Minibinder variants against a Thermanaerothrix methyltransferase

An arginine stands out at this site on the methylated-DNA--protein-cysteine methyltransferase of Thermanaerothrix, a positive charge on strands that also carry a tryptophan and an isoleucine. The structures described here are computed, and every effect on binding is likewise a prediction rather than a measurement.

Target sequence: MALVVGHLPNSPIGPISIWATPNGVIRLTIGGSIIEISSEGTGLKKARSILHQALDEVAAYLAGQLRQFRVPLDWLVVSPSSRPILEYTYTIPFGEVRTYGEIAAHLGRPKAARAVGSAMAHNPIPLIIPCHRVIGSDRTLHGYGAGEGLPTKVWLLQLEGHQIVNQRVA

Starting minibinder, 69 residues: MSRRRGGRAITPAELFREFERWLRQFVGRPDLRAELDRFDREIQPELGDNEDARRFWAAMRDAARRAAR

Predicted structure:
């Protein structure tokens, strides 16, 4: 199957790269080097269509003009243990937050907040799977595994209308 | 790579992370093709019976092979 990559080199949070196949988006990175590839294979037109939709939606989101992503994701890039956690995270609306403990409890695993944190840290598609909306029980940000870390998470939460005071969502 | 699995097959998620790390290290280098052949040999036992991982690897290897030109 075809594998394609595209870029938003000048985004407000640094260079963004998106990787896709005919089955959906498989990776989004914030920061780092831009890599170009030549793409061939089955479903190349479909992979390029998904890629262009993802680039357009991410650009619109970062401009404050989109609140809900519609581009298909390929959930096979998410480990089986992380998948229920990231599927729930995907449903957290723009402008809302959840705690690691709330997600664990929602999944019937109230002691699994550490596993929720691990799933956030290994999220292959940040922004679209909005791990930046997941915070500590005391509303502290804790960390962010993409871009410049906490500064990027602060920027995204402020884009979504939150105020951040002393590394906490007010 | 084989050292971290305890014998279970690599998942598509793990495979893409390993490929991306590898690609960032070797893209633009004159020995890219030789390093791709080495990486391919190392990844083959990790794929096991996971058909999804094998399809992802085929796509990744084809893309990397073209970057080696």
């Amino acid at each position: 199957m075809a594998l394609v990559v595209g870029h938003l080199p000048n985004s407000p949070i640094g260079p963004i790269s998106i990787w896709a196949t005919p089955n959906g988006v498989i990776r989004l990175t914030i920061g780092g080097s831009i890599i170009e590839i030549s793409s061939e294979g089955t479903g190349l037109k479909k992979a390029r269509s998904i890629l262009h939709q993802a680039l357009d939606e991410v650009a619109a989101y970062l401009a404050g003009q989109l609140r809900q992503f519609r581009v298909p994701l390929d959930w096979l890039v998410v480990s089986p243990s992380s998948r229920p956690i990231l599927e729930y995270t995907y449903t957290i609306p723009f402008g809302e937050v959840r705690t690691y403990g709330e997600i664990a409890a929602h999944l019937g695993r109230p002691k699994a907040a550490r596993a929720v944190g691990s799933a956030m840290a290994h999220n292959p598609i940040p922004l679209i799977i909005p791990c930046h909306r997941v915070i500590g029980s005391d509303r502290t940000l804790h960390g962010y595994g993409a871009g410049e870390g906490l500064p990027t998470k602060v920027w995204l939460l402020q884009l979504e209308g939150h105020q951040i005071v002393n590394q906490r969502v007010a | 790579m084989s050292r971290r699995r305890g014998g279970r097959a690599i998942t598509p998620a793990e495979l893409f992370r390993e490929f991306e790390r590898w690609l960032r290290q070797f893209v633009g280098r004159p020995d890219l093709r030789a390093e791709l052949d080495r990486f391919d040999r190392e990844i083959q036992p990790e794929l096991g019976d996971n058909e999804d991982a094998r399809r992802f690897w085929a796509a990744m290897r084809d893309a990397a092979r073209r970057a080696a030109r």

That arginine, Arg27, lies with Trp19 and Ile26 in the target's strands. Target loops add Met1 and Leu3, the stretch from Ser33 to Glu40, and Leu76 and Val77. The binder meets this surface with helices 1 and 3. Each design is made from and compared with the template, the best sequence so far, which at first is the starting minibinder.

F16E replaces a phenylalanine in binder helix 1 that rests against the target's Trp19, Ile26 and Arg27. The design ranks lower and is set aside. No reliable complex is predicted. Glutamate could in principle pair with Arg27, but it probably loses more by putting a charge where a ring covered nonpolar surface.

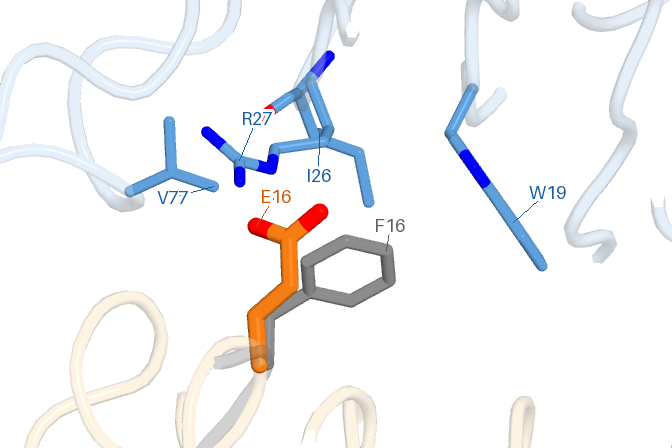
F16E is overlaid on the earlier pose, with the old side chain gray, the new one orange, and target Trp19, Ile26, Arg27 and Val77 blue. These views use one predicted model apiece and draw its polar contacts as dashes; only those that persist from model to model count as bonds in the text.

F16W changes the same phenylalanine, which touches target Trp19, Ile26 and Arg27, to tryptophan. This design ranks higher and becomes the template. Trp16 keeps those partners and also reaches target Leu3, suggesting that the larger ring system fills the patch better. Elsewhere, binder Pro12 meets target Leu76 and binder Leu23 meets target Trp19, while binder Arg24 loses its hydrogen bond to the target's Ser33 backbone and its packing against Ile35.

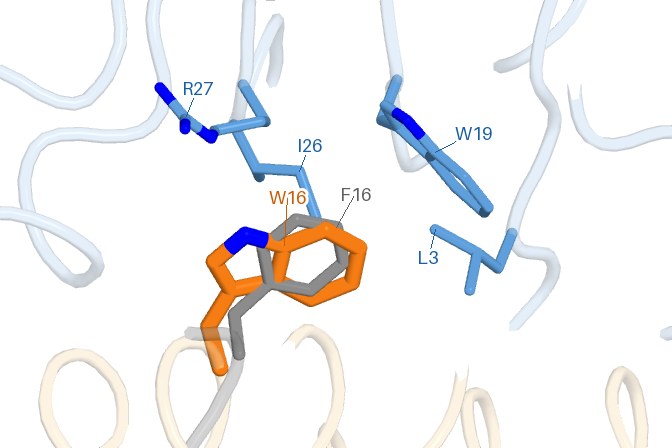
F16W is shown with target Leu3, Trp19, Ile26 and Arg27.

A59S adds a hydroxyl to an alanine in binder helix 3 that sits against target Met1. The mutation is expected to reduce affinity, so Ala59 stays. Serine still touches Met1 and even hydrogen-bonds to its backbone. That bond may not repay the cost of stripping water from the hydroxyl, and serine also favors a helix less than alanine does.

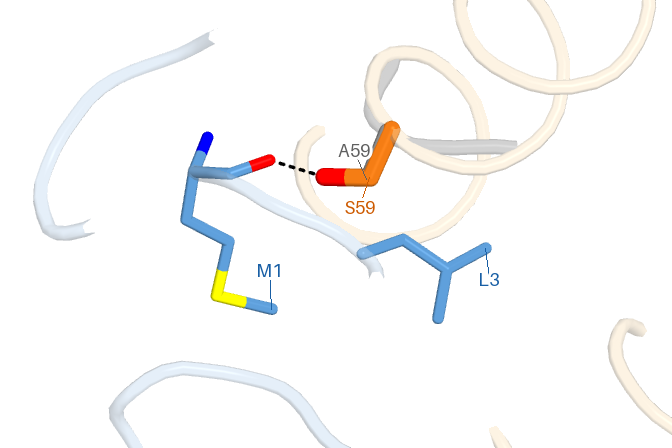
A59S appears beside target Met1 and Leu3.

A59M puts a long, flexible side chain in place of the same methyl group next to target Met1. By the score it is inferior, and it is dropped. Met59 spreads over target Met1, Ala2, Leu3 and Thr21, but binder Trp16 loses target Leu3 and binder Leu23 loses target Trp19. The added bulk seems to come at the expense of packing by helix 1.

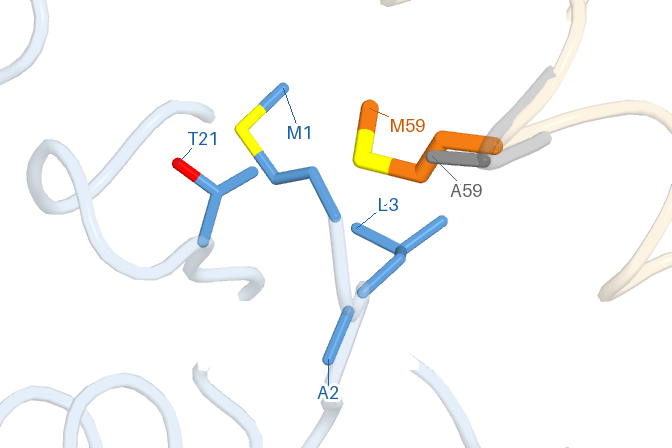
A59M is drawn with target Met1, Ala2, Leu3 and Thr21.

E20G removes the glutamate in binder helix 1 that forms a salt bridge with target Arg27. The design ranks far lower, and the template stands. The binder can no longer be placed with confidence. Glycine gives up the charge pair and tends to loosen a helix, and either effect could contribute.

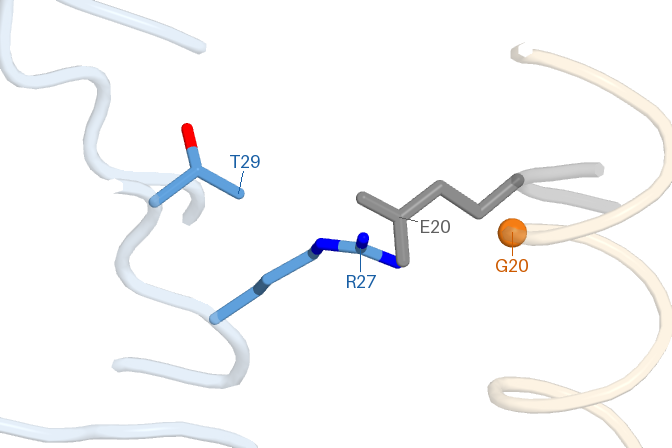
E20G is shown near target Arg27 and Thr29.

R17Y alters an arginine in binder helix 1 that only grazes target His122. The ranking is about the same, and Arg17 is retained. Tyrosine finds no lasting partner, as might be expected at the margin of the site. Binder Arg24 now hydrogen-bonds to target Ser33, including its backbone, and leans on target Ile35, without any clear net benefit.

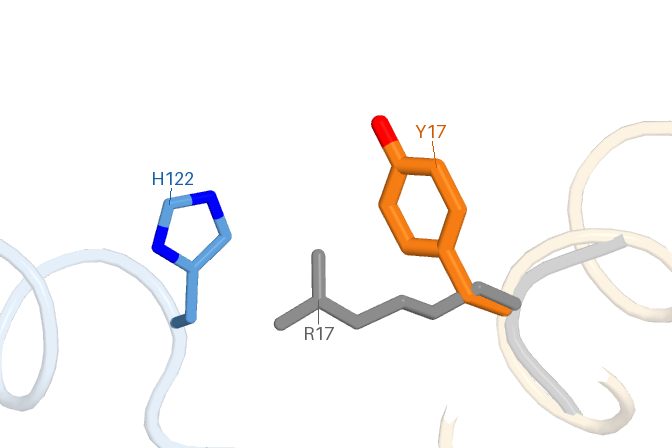
R17Y appears with target His122.

W16Y substitutes tyrosine for the binder tryptophan lying against target Leu3, Trp19, Ile26 and Arg27. The result is far inferior by the score, so Trp16 remains. The prediction settles on no dependable arrangement. An aromatic ring alone is apparently not enough: tyrosine covers less surface, and its hydroxyl may point into nonpolar surroundings.

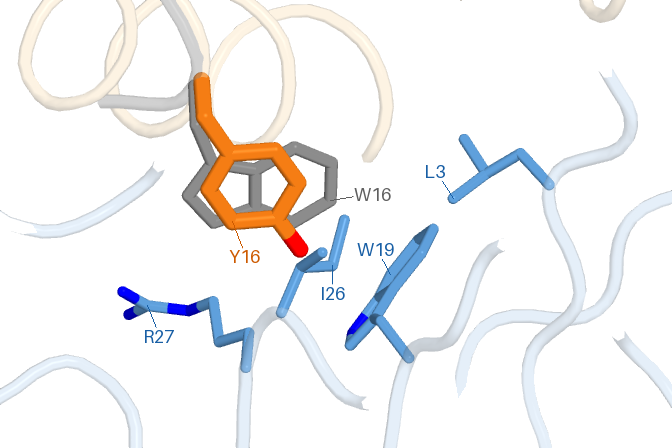
W16Y is drawn among target Leu3, Trp19, Ile26 and Arg27.

F56I changes a phenylalanine in binder helix 3 that contacts target Met1, Ile26, Leu76 and Val77. It is expected to reduce affinity sharply and is not kept. There is no trustworthy complex to inspect. Since isoleucine is also hydrophobic, shape is the likelier problem, as its branch next to the backbone can fit awkwardly in a helix.

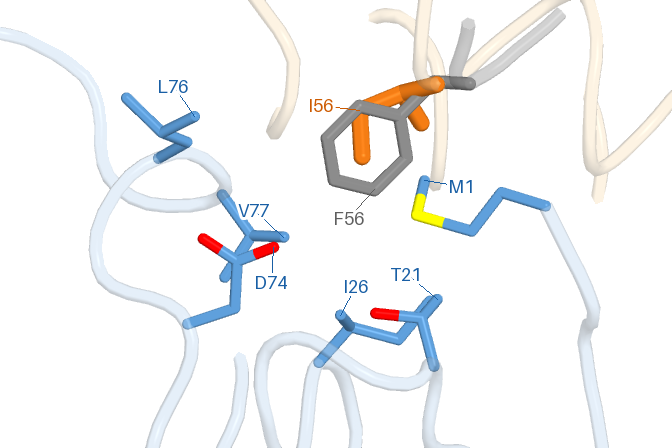
F56I is shown with target Met1, Thr21, Ile26, Asp74, Leu76 and Val77.

E46D shortens a glutamate in binder helix 2 that has no regular contact with the target. This design ranks lower, leaving the template as it is. Aspartate makes no steady contact either, yet binder Trp16 parts from target Leu3. Aspartate is a poorer helix former, so the effect may travel through the binder's own fold.

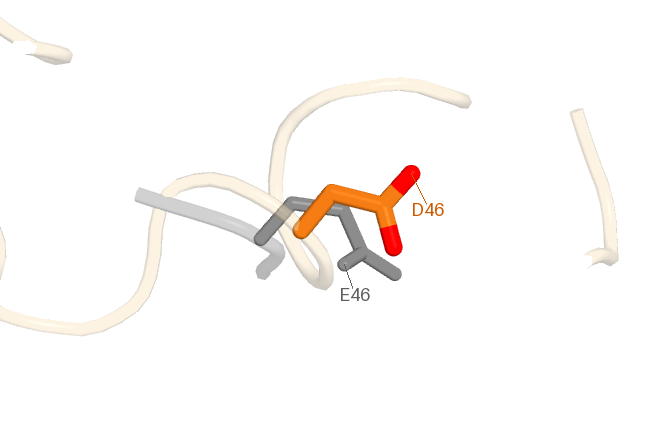
E46D is shown with no target residue close enough to draw.

R24T replaces an arginine in binder helix 1 that, in this template, only brushes target Thr29, Ser33 and Ile35. The design is inferior by the score, and Arg24 stays. Its position on the target is uncertain. Such faint contacts hardly explain the loss, though threonine's weaker preference for helices might.

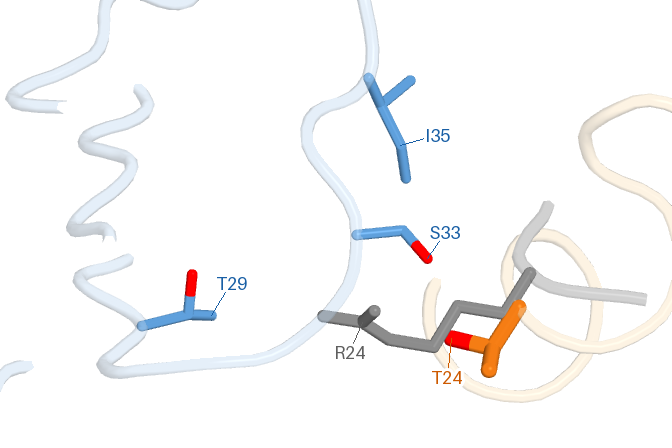
R24T appears near target Thr29, Ser33 and Ile35.

D31M exchanges an aspartate in a binder loop, with no stable target contact, for methionine. The mutation is expected to enhance affinity and joins F16W in the template. Met31 has no steady target partner either. However, binder Phe19 and Leu23 now touch target Ile37 and binder Val27 reaches target Ser33, while Leu23 leaves target Trp19. The benefit looks indirect, perhaps a change in the loop that reseats helix 1.

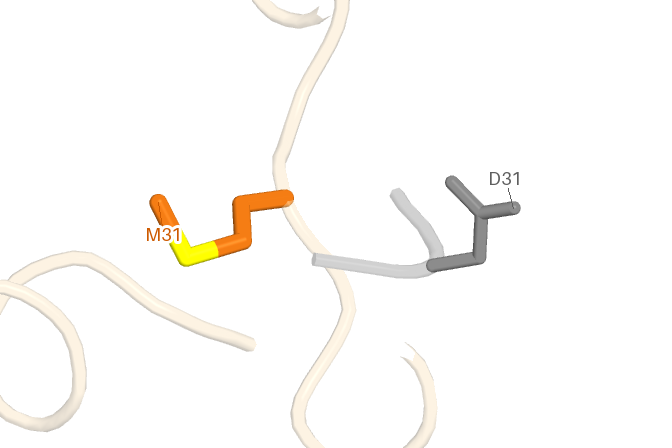
D31M is shown with the old binder overlaid on the new pose and no target residue near enough to draw.

F56L puts leucine in place of the binder phenylalanine that spans target Met1, Ile26, Leu76 and Val77. It is superior by the score, and the template becomes F16W+D31M+F56L. Leu56 itself keeps only Leu76, but helix 1 rearranges its contacts. Binder Pro12 and Trp16 gain target Val77, binder Phe19 moves from target Ile37 to Trp19, and binder Ala13 eases off target Val77 and Val78. Leucine may leave room for helix 1 to settle, and unlike isoleucine it branches farther from the backbone and suits a helix. The isoleucine design lacks D31M, however, so the comparison is imperfect.

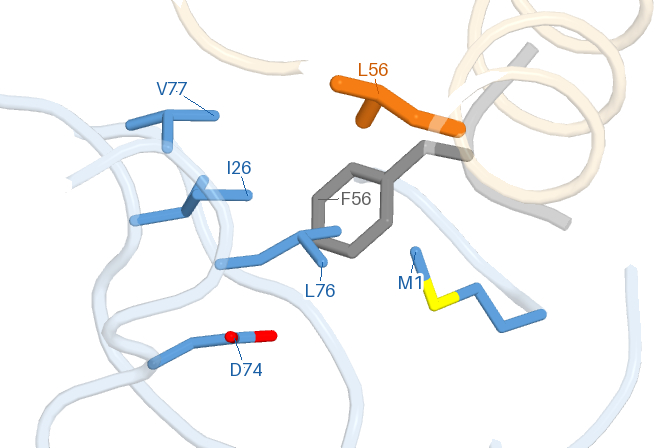
F56L is drawn with target Met1, Ile26, Asp74, Leu76 and Val77.

A59G strips away the methyl group with which binder Ala59 touches target Met1. The design ranks far lower and is discarded. No convincing binding arrangement emerges. Taken with serine and methionine, this suggests that the position calls for something small, nonpolar and helix-favoring all at once.

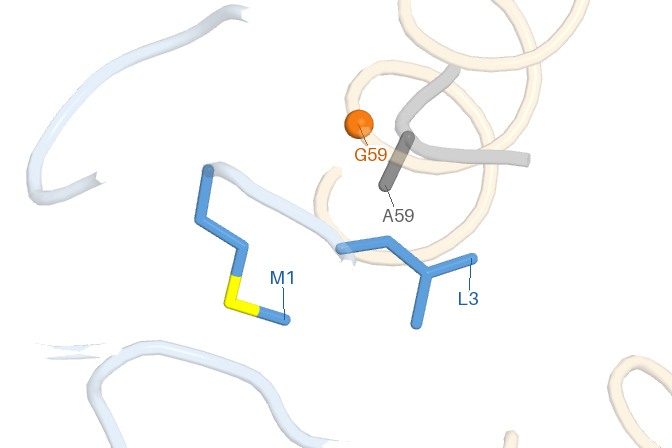
A59G is shown beside target Met1 and Leu3.

P12G changes the proline early in binder helix 1 that lies against target Leu76 and Val77. A large reduction in affinity is expected, and Pro12 is kept. Glycine only skims those residues. Binder Trp16 loses target Leu3 and Val77, and binder Phe19 loses target Trp19, although binder Ala13 picks up target Val78 and Ser79. The rigid proline ring probably both fits the loop and holds the helix in position.

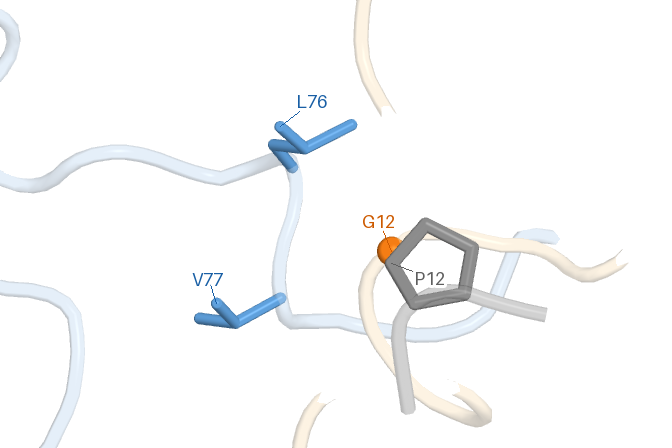
P12G appears with target Leu76 and Val77.

P12K offers lysine where the same binder proline meets target Leu76 and Val77. By the score this design is far inferior, so the template holds. It yields no reliable placement. A long, charged side chain appears no more able than glycine to stand in for a compact nonpolar ring on this loop.

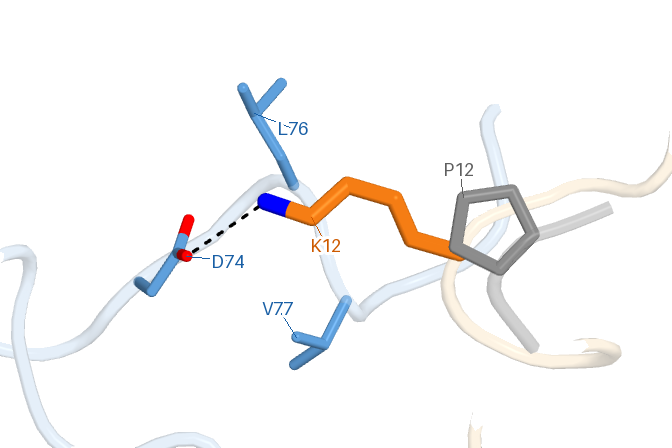
P12K is drawn near target Asp74, Leu76 and Val77.

A13Y enlarges an alanine in binder helix 1 that now has only a glancing contact with target Val77. The design ranks about level with the template and is not adopted. Tyr13 reaches target His122. There seems to be room for a ring at this edge, but the new contact brings no evident advantage.

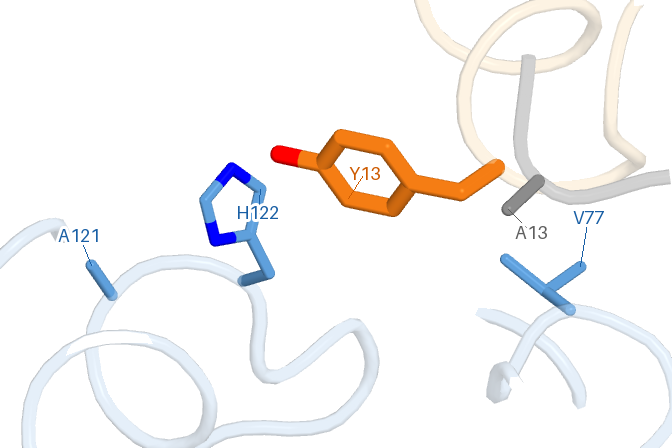
A13Y is shown with target Val77, Ala121 and His122.

E20R reverses the charge of the binder glutamate paired with target Arg27. It is expected to reduce affinity greatly, and Glu20 remains. The predicted complex is too uncertain to read, but the mutation would set positive charges face to face. Because arginine is comfortable in a helix, the lost salt bridge is the simplest explanation shared with E20G.

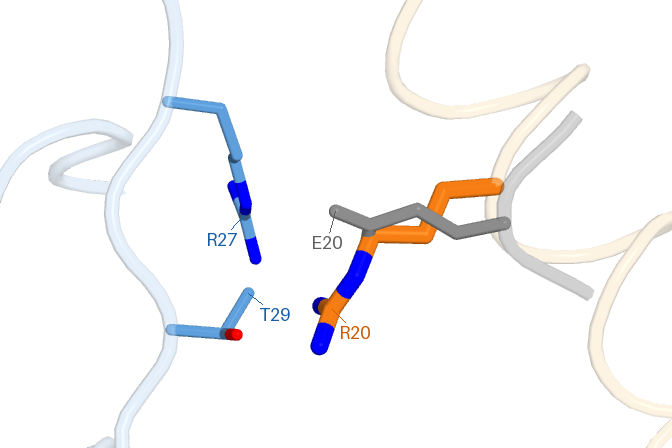
E20R appears beside target Arg27 and Thr29.

W16Q gives glutamine the place of binder Trp16, which now contacts target Leu3, Trp19, Ile26, Arg27 and Val77. The design ranks far lower and is not carried forward. No well-defined complex results. A flexible, polar amide presumably cannot cover the nonpolar patch as the broad indole does, in keeping with the glutamate result.

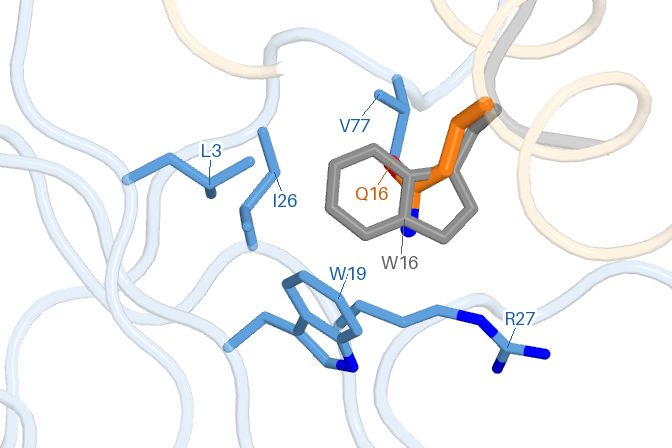
W16Q is overlaid on the earlier pose, with target Leu3, Trp19, Ile26, Arg27 and Val77.

The best design of the series is F16W+D31M+F56L. It ranks far higher than the start, and its interface is predicted with confidence.

Final sequence: MSRRRGGRAITPAELWREFERWLRQFVGRPMLRAELDRFDREIQPELGDNEDARRLWAAMRDAARRAAR

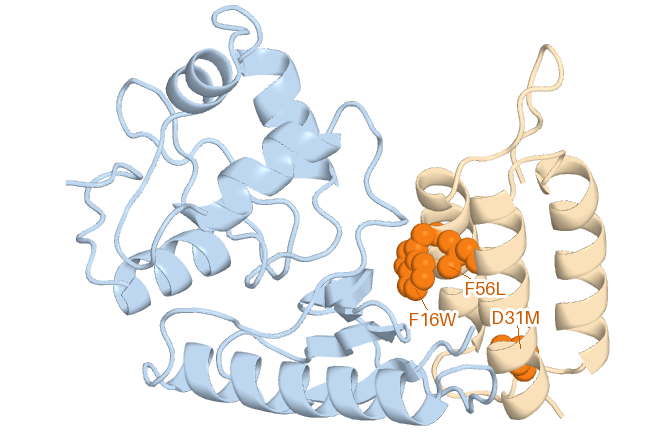
The whole final complex is shown with the target pale blue, the binder pale orange, and side chains that differ from the start as orange spheres.

Against this target, the predictions favor a mostly hydrophobic face with a well-placed negative charge. On binder helix 1, that means tryptophan at 16 for the patch around target Trp19 and Ile26, glutamate at 20 for target Arg27, and proline at 12 for target Leu76 and Val77. On helix 3, they favor leucine at 56 beside target Leu76 and alanine at 59 against target Met1. Binder Phe19, Leu23, Val27, Asp52, Met60, Ala63, Arg66 and Ala67 complete the modelled interface, though their preferences are untested. Positions with little or no target contact matter too, with binder Met31, Glu46 and Arg24 preferred to the alternatives tried, whereas tyrosine at 13 or 17 makes little difference. The predictions argue against glycine at 12, 20 or 59, positive charge at 12 or 20, glutamate, glutamine or tyrosine at 16, isoleucine at 56, and extra bulk or polarity at 59.